# Editing a minibinder against a putative nitroreductase

The target is a putative NAD(P)H nitroreductase from Gemmatimonadota.

Target sequence: MDAIEAIQRRTSVRRFRPAPVSRESIQRLLDCAVRAPNHKLTEPWRFAVIVGDARSRYAEIRAAHRLKRFSDPRAAEALAGADKVRREAVETPAFVVVMCAVNSDEIIREEDYASAMMATANMMIAAESVGLGTYLRTGGIMREPSLEELVGLADGFRVAGILSLGYPAESEPPRRRRPAEELTRWVADR

Starting binder sequence: NGKLTPGQEAFYKTVVRFFLALKAEAAKISPELAAEVQRAWDRFFDTFDDLYGDDPFSDNVLDDL

Predicted complex (target, then binder):
Amino acid sequence: MDAIEAIQRRTSVRRFRPAPVSRESIQRLLDCAVRAPNHKLTEPWRFAVIVGDARSRYAEIRAAHRLKRFSDPRAAEALAGADKVRREAVETPAFVVVMCAVNSDEIIREEDYASAMMATANMMIAAESVGLGTYLRTGGIMREPSLEELVGLADGFRVAGILSLGYPAESEPPRRRRPAEELTRWVADR
Amino acid sequence: NGKLTPGQEAFYKTVVRFFLALKAEAAKISPELAAEVQRAWDRFFDTFDDLYGDDPFSDNVLDDL
């Protein structure tokens, strides 16, 4: 698949077919991830792959985190929300947890996070070329101590994103974007 | 931190209570009807999370809402 075509086709996929994603396919995506540019070759990214039965452990982490959203986490509506995210997680064939170094220098720290997100974007684009869909999750879940334990988060690192991965069960239409021309200033005077 | 506003939580509670009751009644009729209710509920949760969740990189929009 052409790289421009893959970029233009990529959407966020929430529903996956139950078919597993091969270790080889995941490794191909990870090989693309580490090609991202990074300041001074710090290689700030680390990856944890969650597949098979380990998805149930992640699903419980998702469910417990979802309950924190509600003023009464024992109410039926909170439990229904927790059940939904638990099912979503066990029905997702694979996850790639992206982690990055937290450098003491503020500028390097910012660039390392940007590098980890470029590595994540590489994986999402590469996934299109092999017929895989992705969903990038961030937010408060990334700071759950139970997630940090599950993925073996090293001292001086943080979770930067959680990439769901699988063969799409449904077609997702691309979200409209403002034309890039409207957002571009050409600085070419003289 | 992903906490809903009081208005968002009230709306969510109303929809969830309706779907829980509907699912319970559908299950008495047939497994197929209960499954349809579950699918509708799951799509509601997906839409709600896209609009009000702490998942800022979802870039799907359901334009029919």

All structures and changes in binding described here are computed predictions, not measurements.

## The binder's second helix and terminal loops

The first trial makes p.Phe45Arg in helix 2 of the binder, where the phenylalanine rests against the target's Gly81 and Lys84. The edit is predicted to be very harmful and is dropped. The arginine cannot be placed reliably, but a positive charge beside the target's Lys84 would probably be repelled.

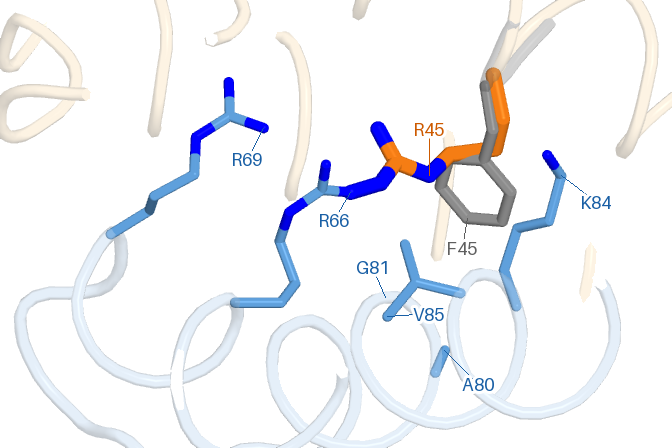
The edit p.Phe45Arg, with the old side chain in gray, the new one in orange, and target residues including Gly81 and Lys84 in blue. These views use one predicted model apiece and draw its polar contacts as dashes; the text follows the consensus of the predictions, so the two can differ.

One helical turn along, p.Asp49Ala removes a carboxylate that forms salt bridges with the target's Arg66 and Arg69. This is predicted to be harmful, so Asp49 stays. No dependable structure emerges, though alanine's inability to pair with either arginine is a likely cause.

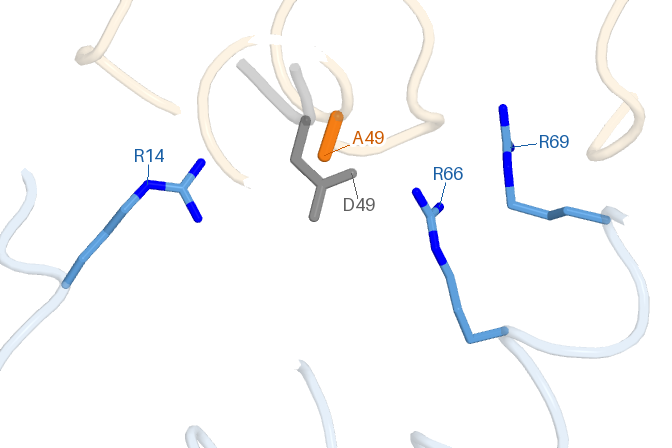
The site of p.Asp49Ala, beside target Arg14, Arg66 and Arg69.

At the binder's N terminus, p.Asn1Glu replaces a residue that only grazes the target's Arg143. The edit is predicted to be harmless, with no gain, and is not kept. Glu1 forms a salt bridge with Arg143 while the binder's Lys13 loses its bridge to target Glu77, so the changes may cancel.

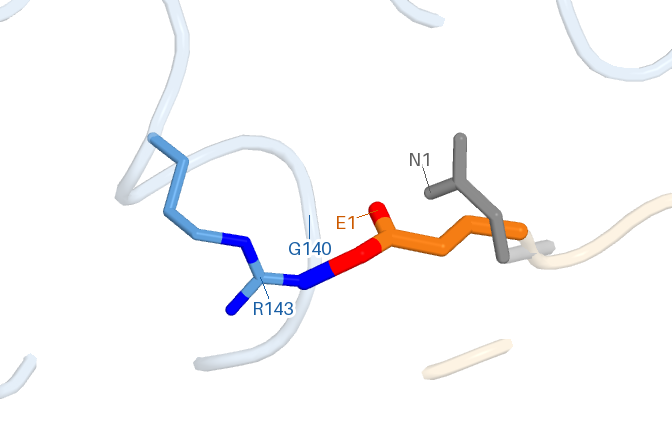
The edit p.Asn1Glu, with target Gly140 and Arg143.

In the C-terminal loop, p.Asp59Glu lengthens an acid that pairs with the target's Arg10 and Arg177 and hydrogen-bonds to its Ser12. Predicted to be neutral, it is set aside. Glutamate retains these partners, which probably explains the tolerance. Its backbone gains a hydrogen bond to target Arg175, while the binder's Ser58 and Asn60 lose contacts.

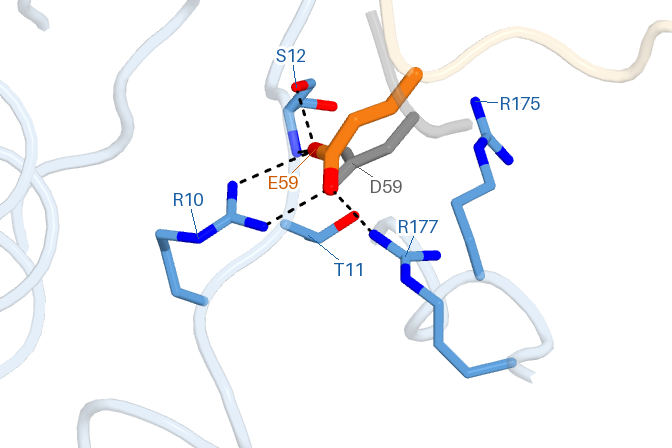
Target Arg10, Ser12, Arg175 and Arg177 around p.Asp59Glu.

Back in helix 2, p.Asp46His alters an aspartate that bridges to the target's Arg14, Arg15 and Lys84, despite lying near its Glu88. The edit is predicted to be harmful and is discarded. Histidine's placement is uncertain, but a mostly uncharged ring is presumably a poor substitute for an acid in this basic cluster.

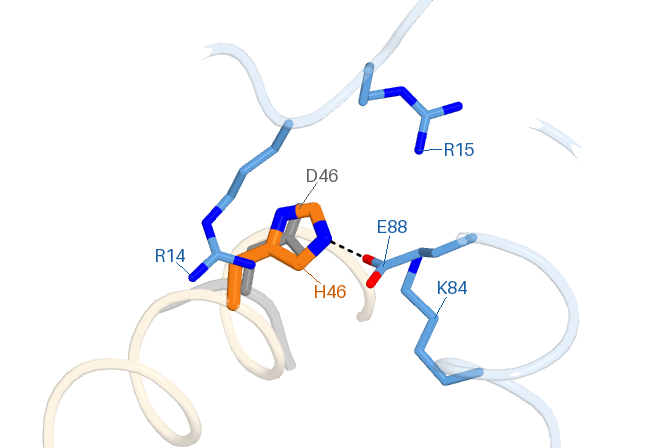
The edit p.Asp46His among target Arg14, Arg15, Lys84 and Glu88.

## Where helix 2 runs into the C-terminal loop

The edit p.Phe57Trp enlarges a loop residue lying against the target's Leu136 and Thr138. It is predicted to be harmless, without improving on the starting design, and Phe57 remains. Tryptophan keeps that packing and hydrogen-bonds to Thr138, with backbone bonds to target Ser12 and Leu136. Either aromatic ring seems to serve here.

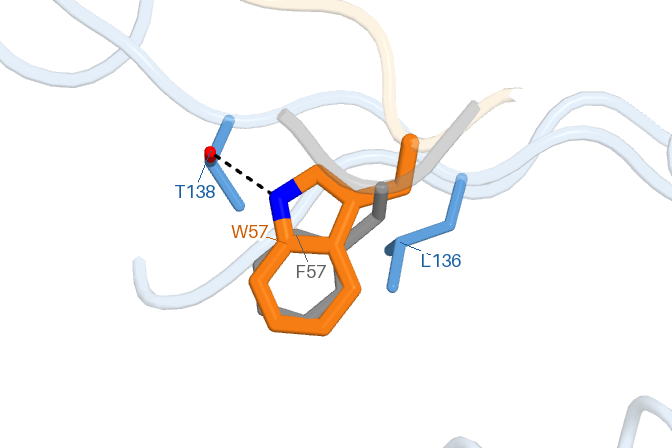
The edit p.Phe57Trp next to target Leu136 and Thr138.

Nearby, p.Asp55Gln takes the charge off a loop residue that leans on the target's Arg137 and forms a salt bridge with it. The change is predicted to be neutral and is not carried forward. Glutamine touches and hydrogen-bonds to both Tyr135 and Arg137 of the target, which may make up for the missing bridge.

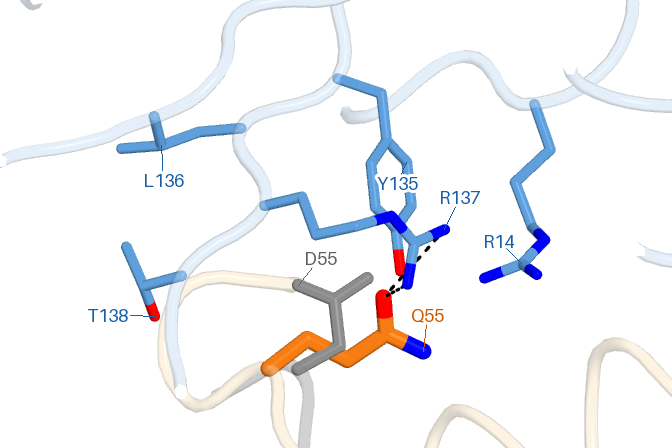
Target Tyr135, Arg137 and Thr138 around p.Asp55Gln.

With p.Tyr52Gln, the trial moves to a residue late in helix 2 that hardly reaches the target's Arg69. This edit is predicted to be harmless but no help, so Tyr52 stays. Glutamine makes equally little contact, and although interactions shift elsewhere, the position appears peripheral.

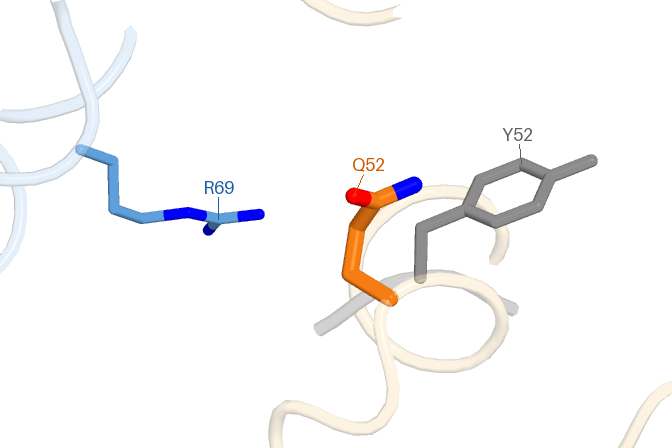
The edit p.Tyr52Gln and target Arg69.

Next, p.Asp55Trp puts an indole ring in place of the acid paired with target Arg137. The substitution is predicted to be harmful, leaving the starting sequence as the best design so far. There is no trustworthy model of the new contacts. Since uncharged glutamine is tolerated, tryptophan's bulk or hydrophobicity is a likelier cause than the lost charge alone.

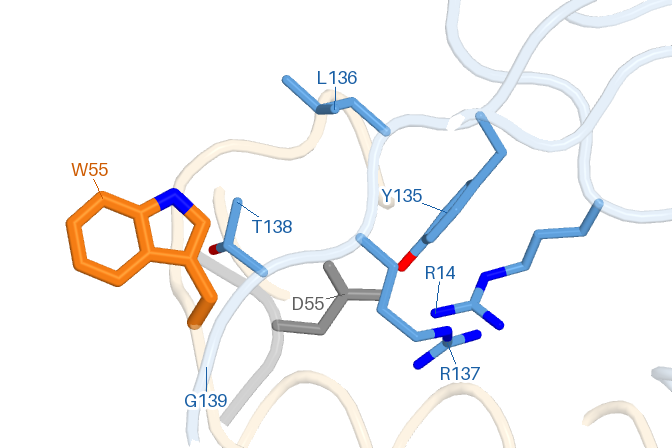
The site of p.Asp55Trp, with target Arg14 and the stretch from Tyr135 to Gly139.

## The two helices and the tail

In helix 1, p.Val16Thr swaps a methyl group for a hydroxyl on a side chain touching the target's Glu77. The edit is predicted to be very helpful, and this variant becomes the best design so far. Threonine still sits against Glu77, and a more polar residue may suit that charged neighbor. Elsewhere, the binder's Lys3 and Leu4 gain hydrogen bonds to the target backbone at Lys68 and Arg69, while its Tyr12 and Lys13 lose polar contacts. These shifts do not clearly explain so large an effect.

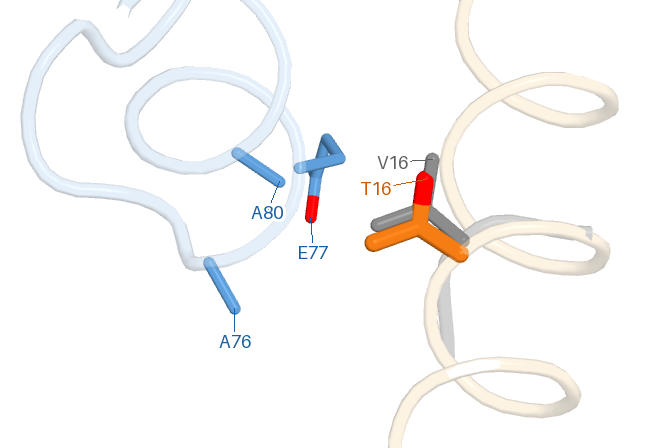
The edit p.Val16Thr beside target Ala76, Glu77 and Ala80.

With Thr16 in place, p.Asp59Glu is tried again on the tail aspartate that engages target Arg10, Ser12 and Arg177. It is predicted to be neutral, and Asp59 is retained. Glutamate holds the same partners as neighboring residues lose some contacts, suggesting that an acid of either length will do.

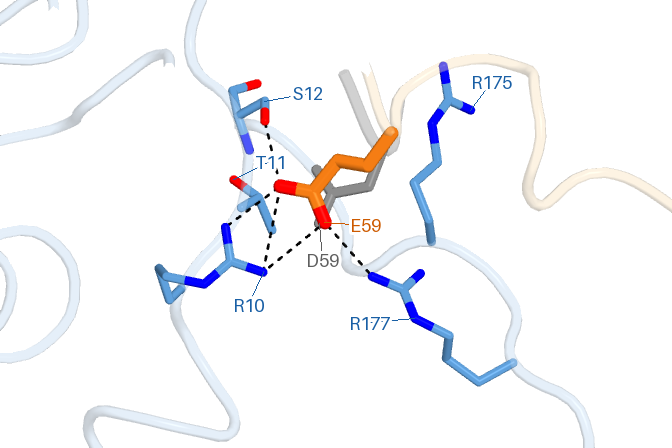
The edit p.Asp59Glu in the Thr16 design, with target Arg10, Ser12 and Arg177.

In helix 2, p.Asp46Tyr exchanges the acid paired with target Arg14, Arg15 and Lys84 for a phenol ring. Predicted to be very harmful, the edit is rejected. Tyrosine lies against the target's Arg14, Lys84 and Glu88, but the salt bridges are gone. Together with the histidine result, this suggests that packing cannot replace negative charge here.

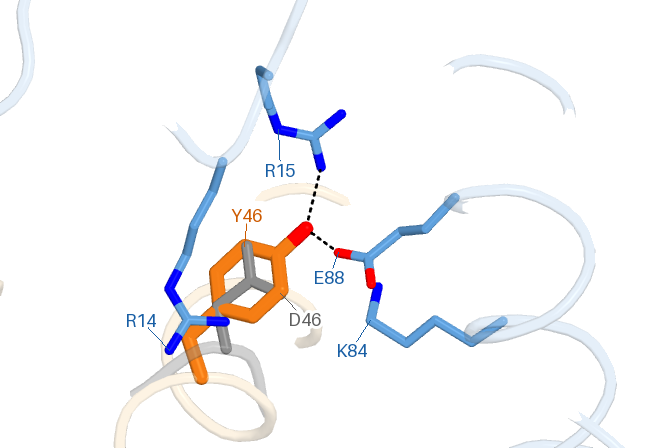
Target Arg14, Arg15, Lys84 and Glu88 surrounding p.Asp46Tyr.

A turn earlier, p.Asp42Gln places an amide where aspartate forms a salt bridge with the target's Arg87. This is predicted to be harmful, and Asp42 stays. Glutamine still touches Arg87 but offers no opposite charge, and the binder's Lys23 now lies near that arginine. Less favorable electrostatics is the probable reason.

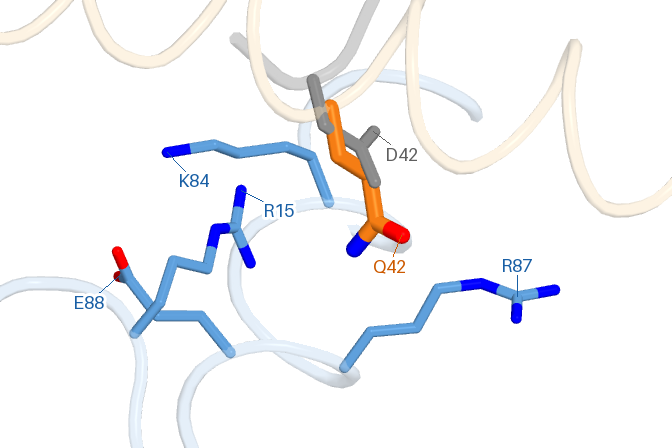
The edit p.Asp42Gln near target Lys84, Arg87 and Glu88.

## Around the target's Arg137 and Lys84

The edit p.Asp55Glu adds a methylene to the loop acid, which in the best design so far hydrogen-bonds to target Tyr135 and pairs with target Arg137. It is predicted to be helpful and is carried forward alongside Thr16. Glutamate forms salt bridges with the target's Arg62 and Arg66, nestles against its His65, Arg137 and Ile141, and shares a backbone hydrogen bond with its Thr138. The extra reach may be responsible, though contacts also change elsewhere, including a new bridge from binder Arg17 to target Glu77.

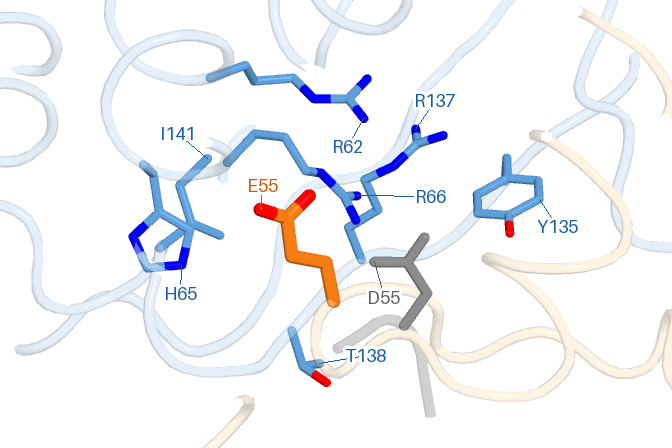
The edit p.Asp55Glu among target Arg62, His65, Arg66, Arg137 and Ile141.

In helix 2, p.Phe45Asp puts a small acid in place of the ring that now covers target Gly81, Lys84 and Val85. The change is predicted to be helpful, so it joins the best design so far. Aspartate stays against Lys84 and forms salt bridges with it and with target Arg66. Arginine's poor showing at this position fits the inference that these basic surroundings favor negative charge.

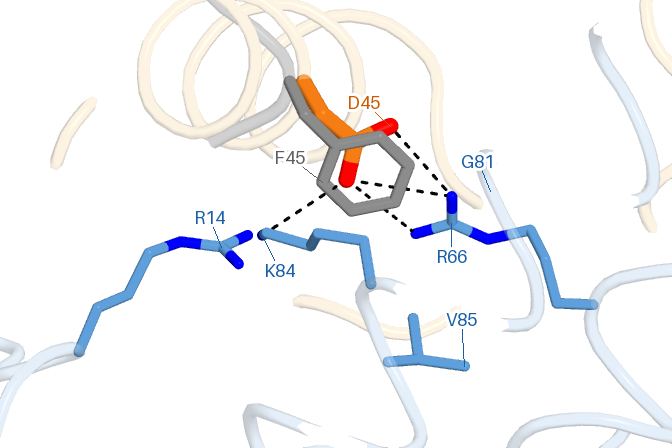
The site of p.Phe45Asp, with target Arg66, Gly81, Lys84 and Val85.

On this background, p.Glu55Asp shortens the loop acid, which now contacts target His65, Arg137, Thr138 and Ile141 without its earlier salt bridges. The reversal is predicted to be harmless, with no gain, and Glu55 is kept. Aspartate pairs with Arg137 again and preserves the Thr138 backbone bond and the Ile141 contact. Glutamate's advantage thus seems to depend on context, perhaps because binder Asp45 now engages target Arg66.

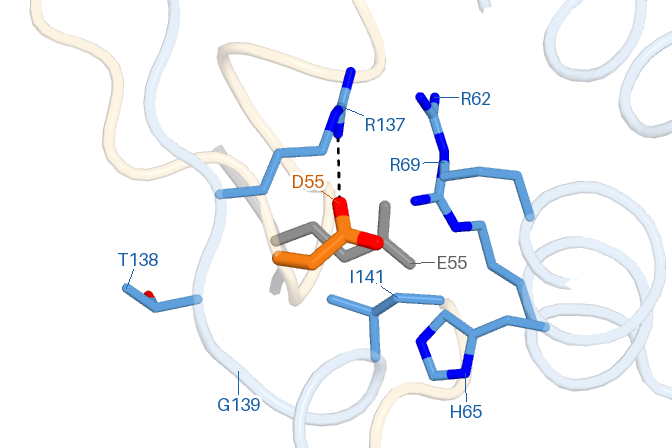
The edit p.Glu55Asp beside target His65, Arg137, Thr138 and Ile141.

## The interface as a whole

The best design overall combines p.Val16Thr, p.Phe45Asp and p.Asp55Glu. It is predicted to bind far better than the start, and its interface is modelled with confidence.

Final binder sequence: NGKLTPGQEAFYKTVTRFFLALKAEAAKISPELAAEVQRAWDRFDDTFDDLYGDEPFSDNVLDDL

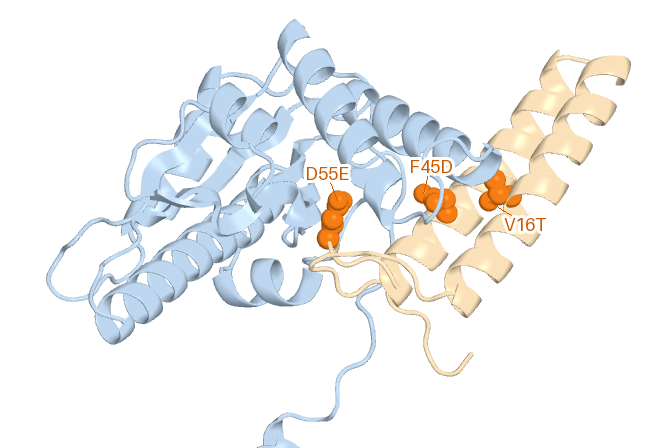
The final complex, with the target in pale blue, the binder in pale orange, and side chains that differ from the start as orange spheres.

The predictions favor a binder that turns an acidic face of helix 2 toward the target's basic residues. Binder Asp42 pairs with target Arg87, Asp45 with Arg66 and Lys84, Asp46 with Arg14, Arg15 and Lys84, and Asp49 with Arg14, Arg66 and Arg69. On helix 1, they prefer threonine to valine at position 16, against target Glu77.

The binder's C-terminal loop is more permissive. Position 55 suits a modestly sized polar side chain, with glutamate matching or beating aspartate. Position 57 accepts phenylalanine or tryptophan against target Leu136 and Thr138, and position 59 accepts either acid beside target Arg10 and Arg177. The edits tried at binder positions 1 and 52 make little difference. What the predictions disfavor is arginine at 45, tryptophan at 55, and loss of the acid at 42, 46 or 49.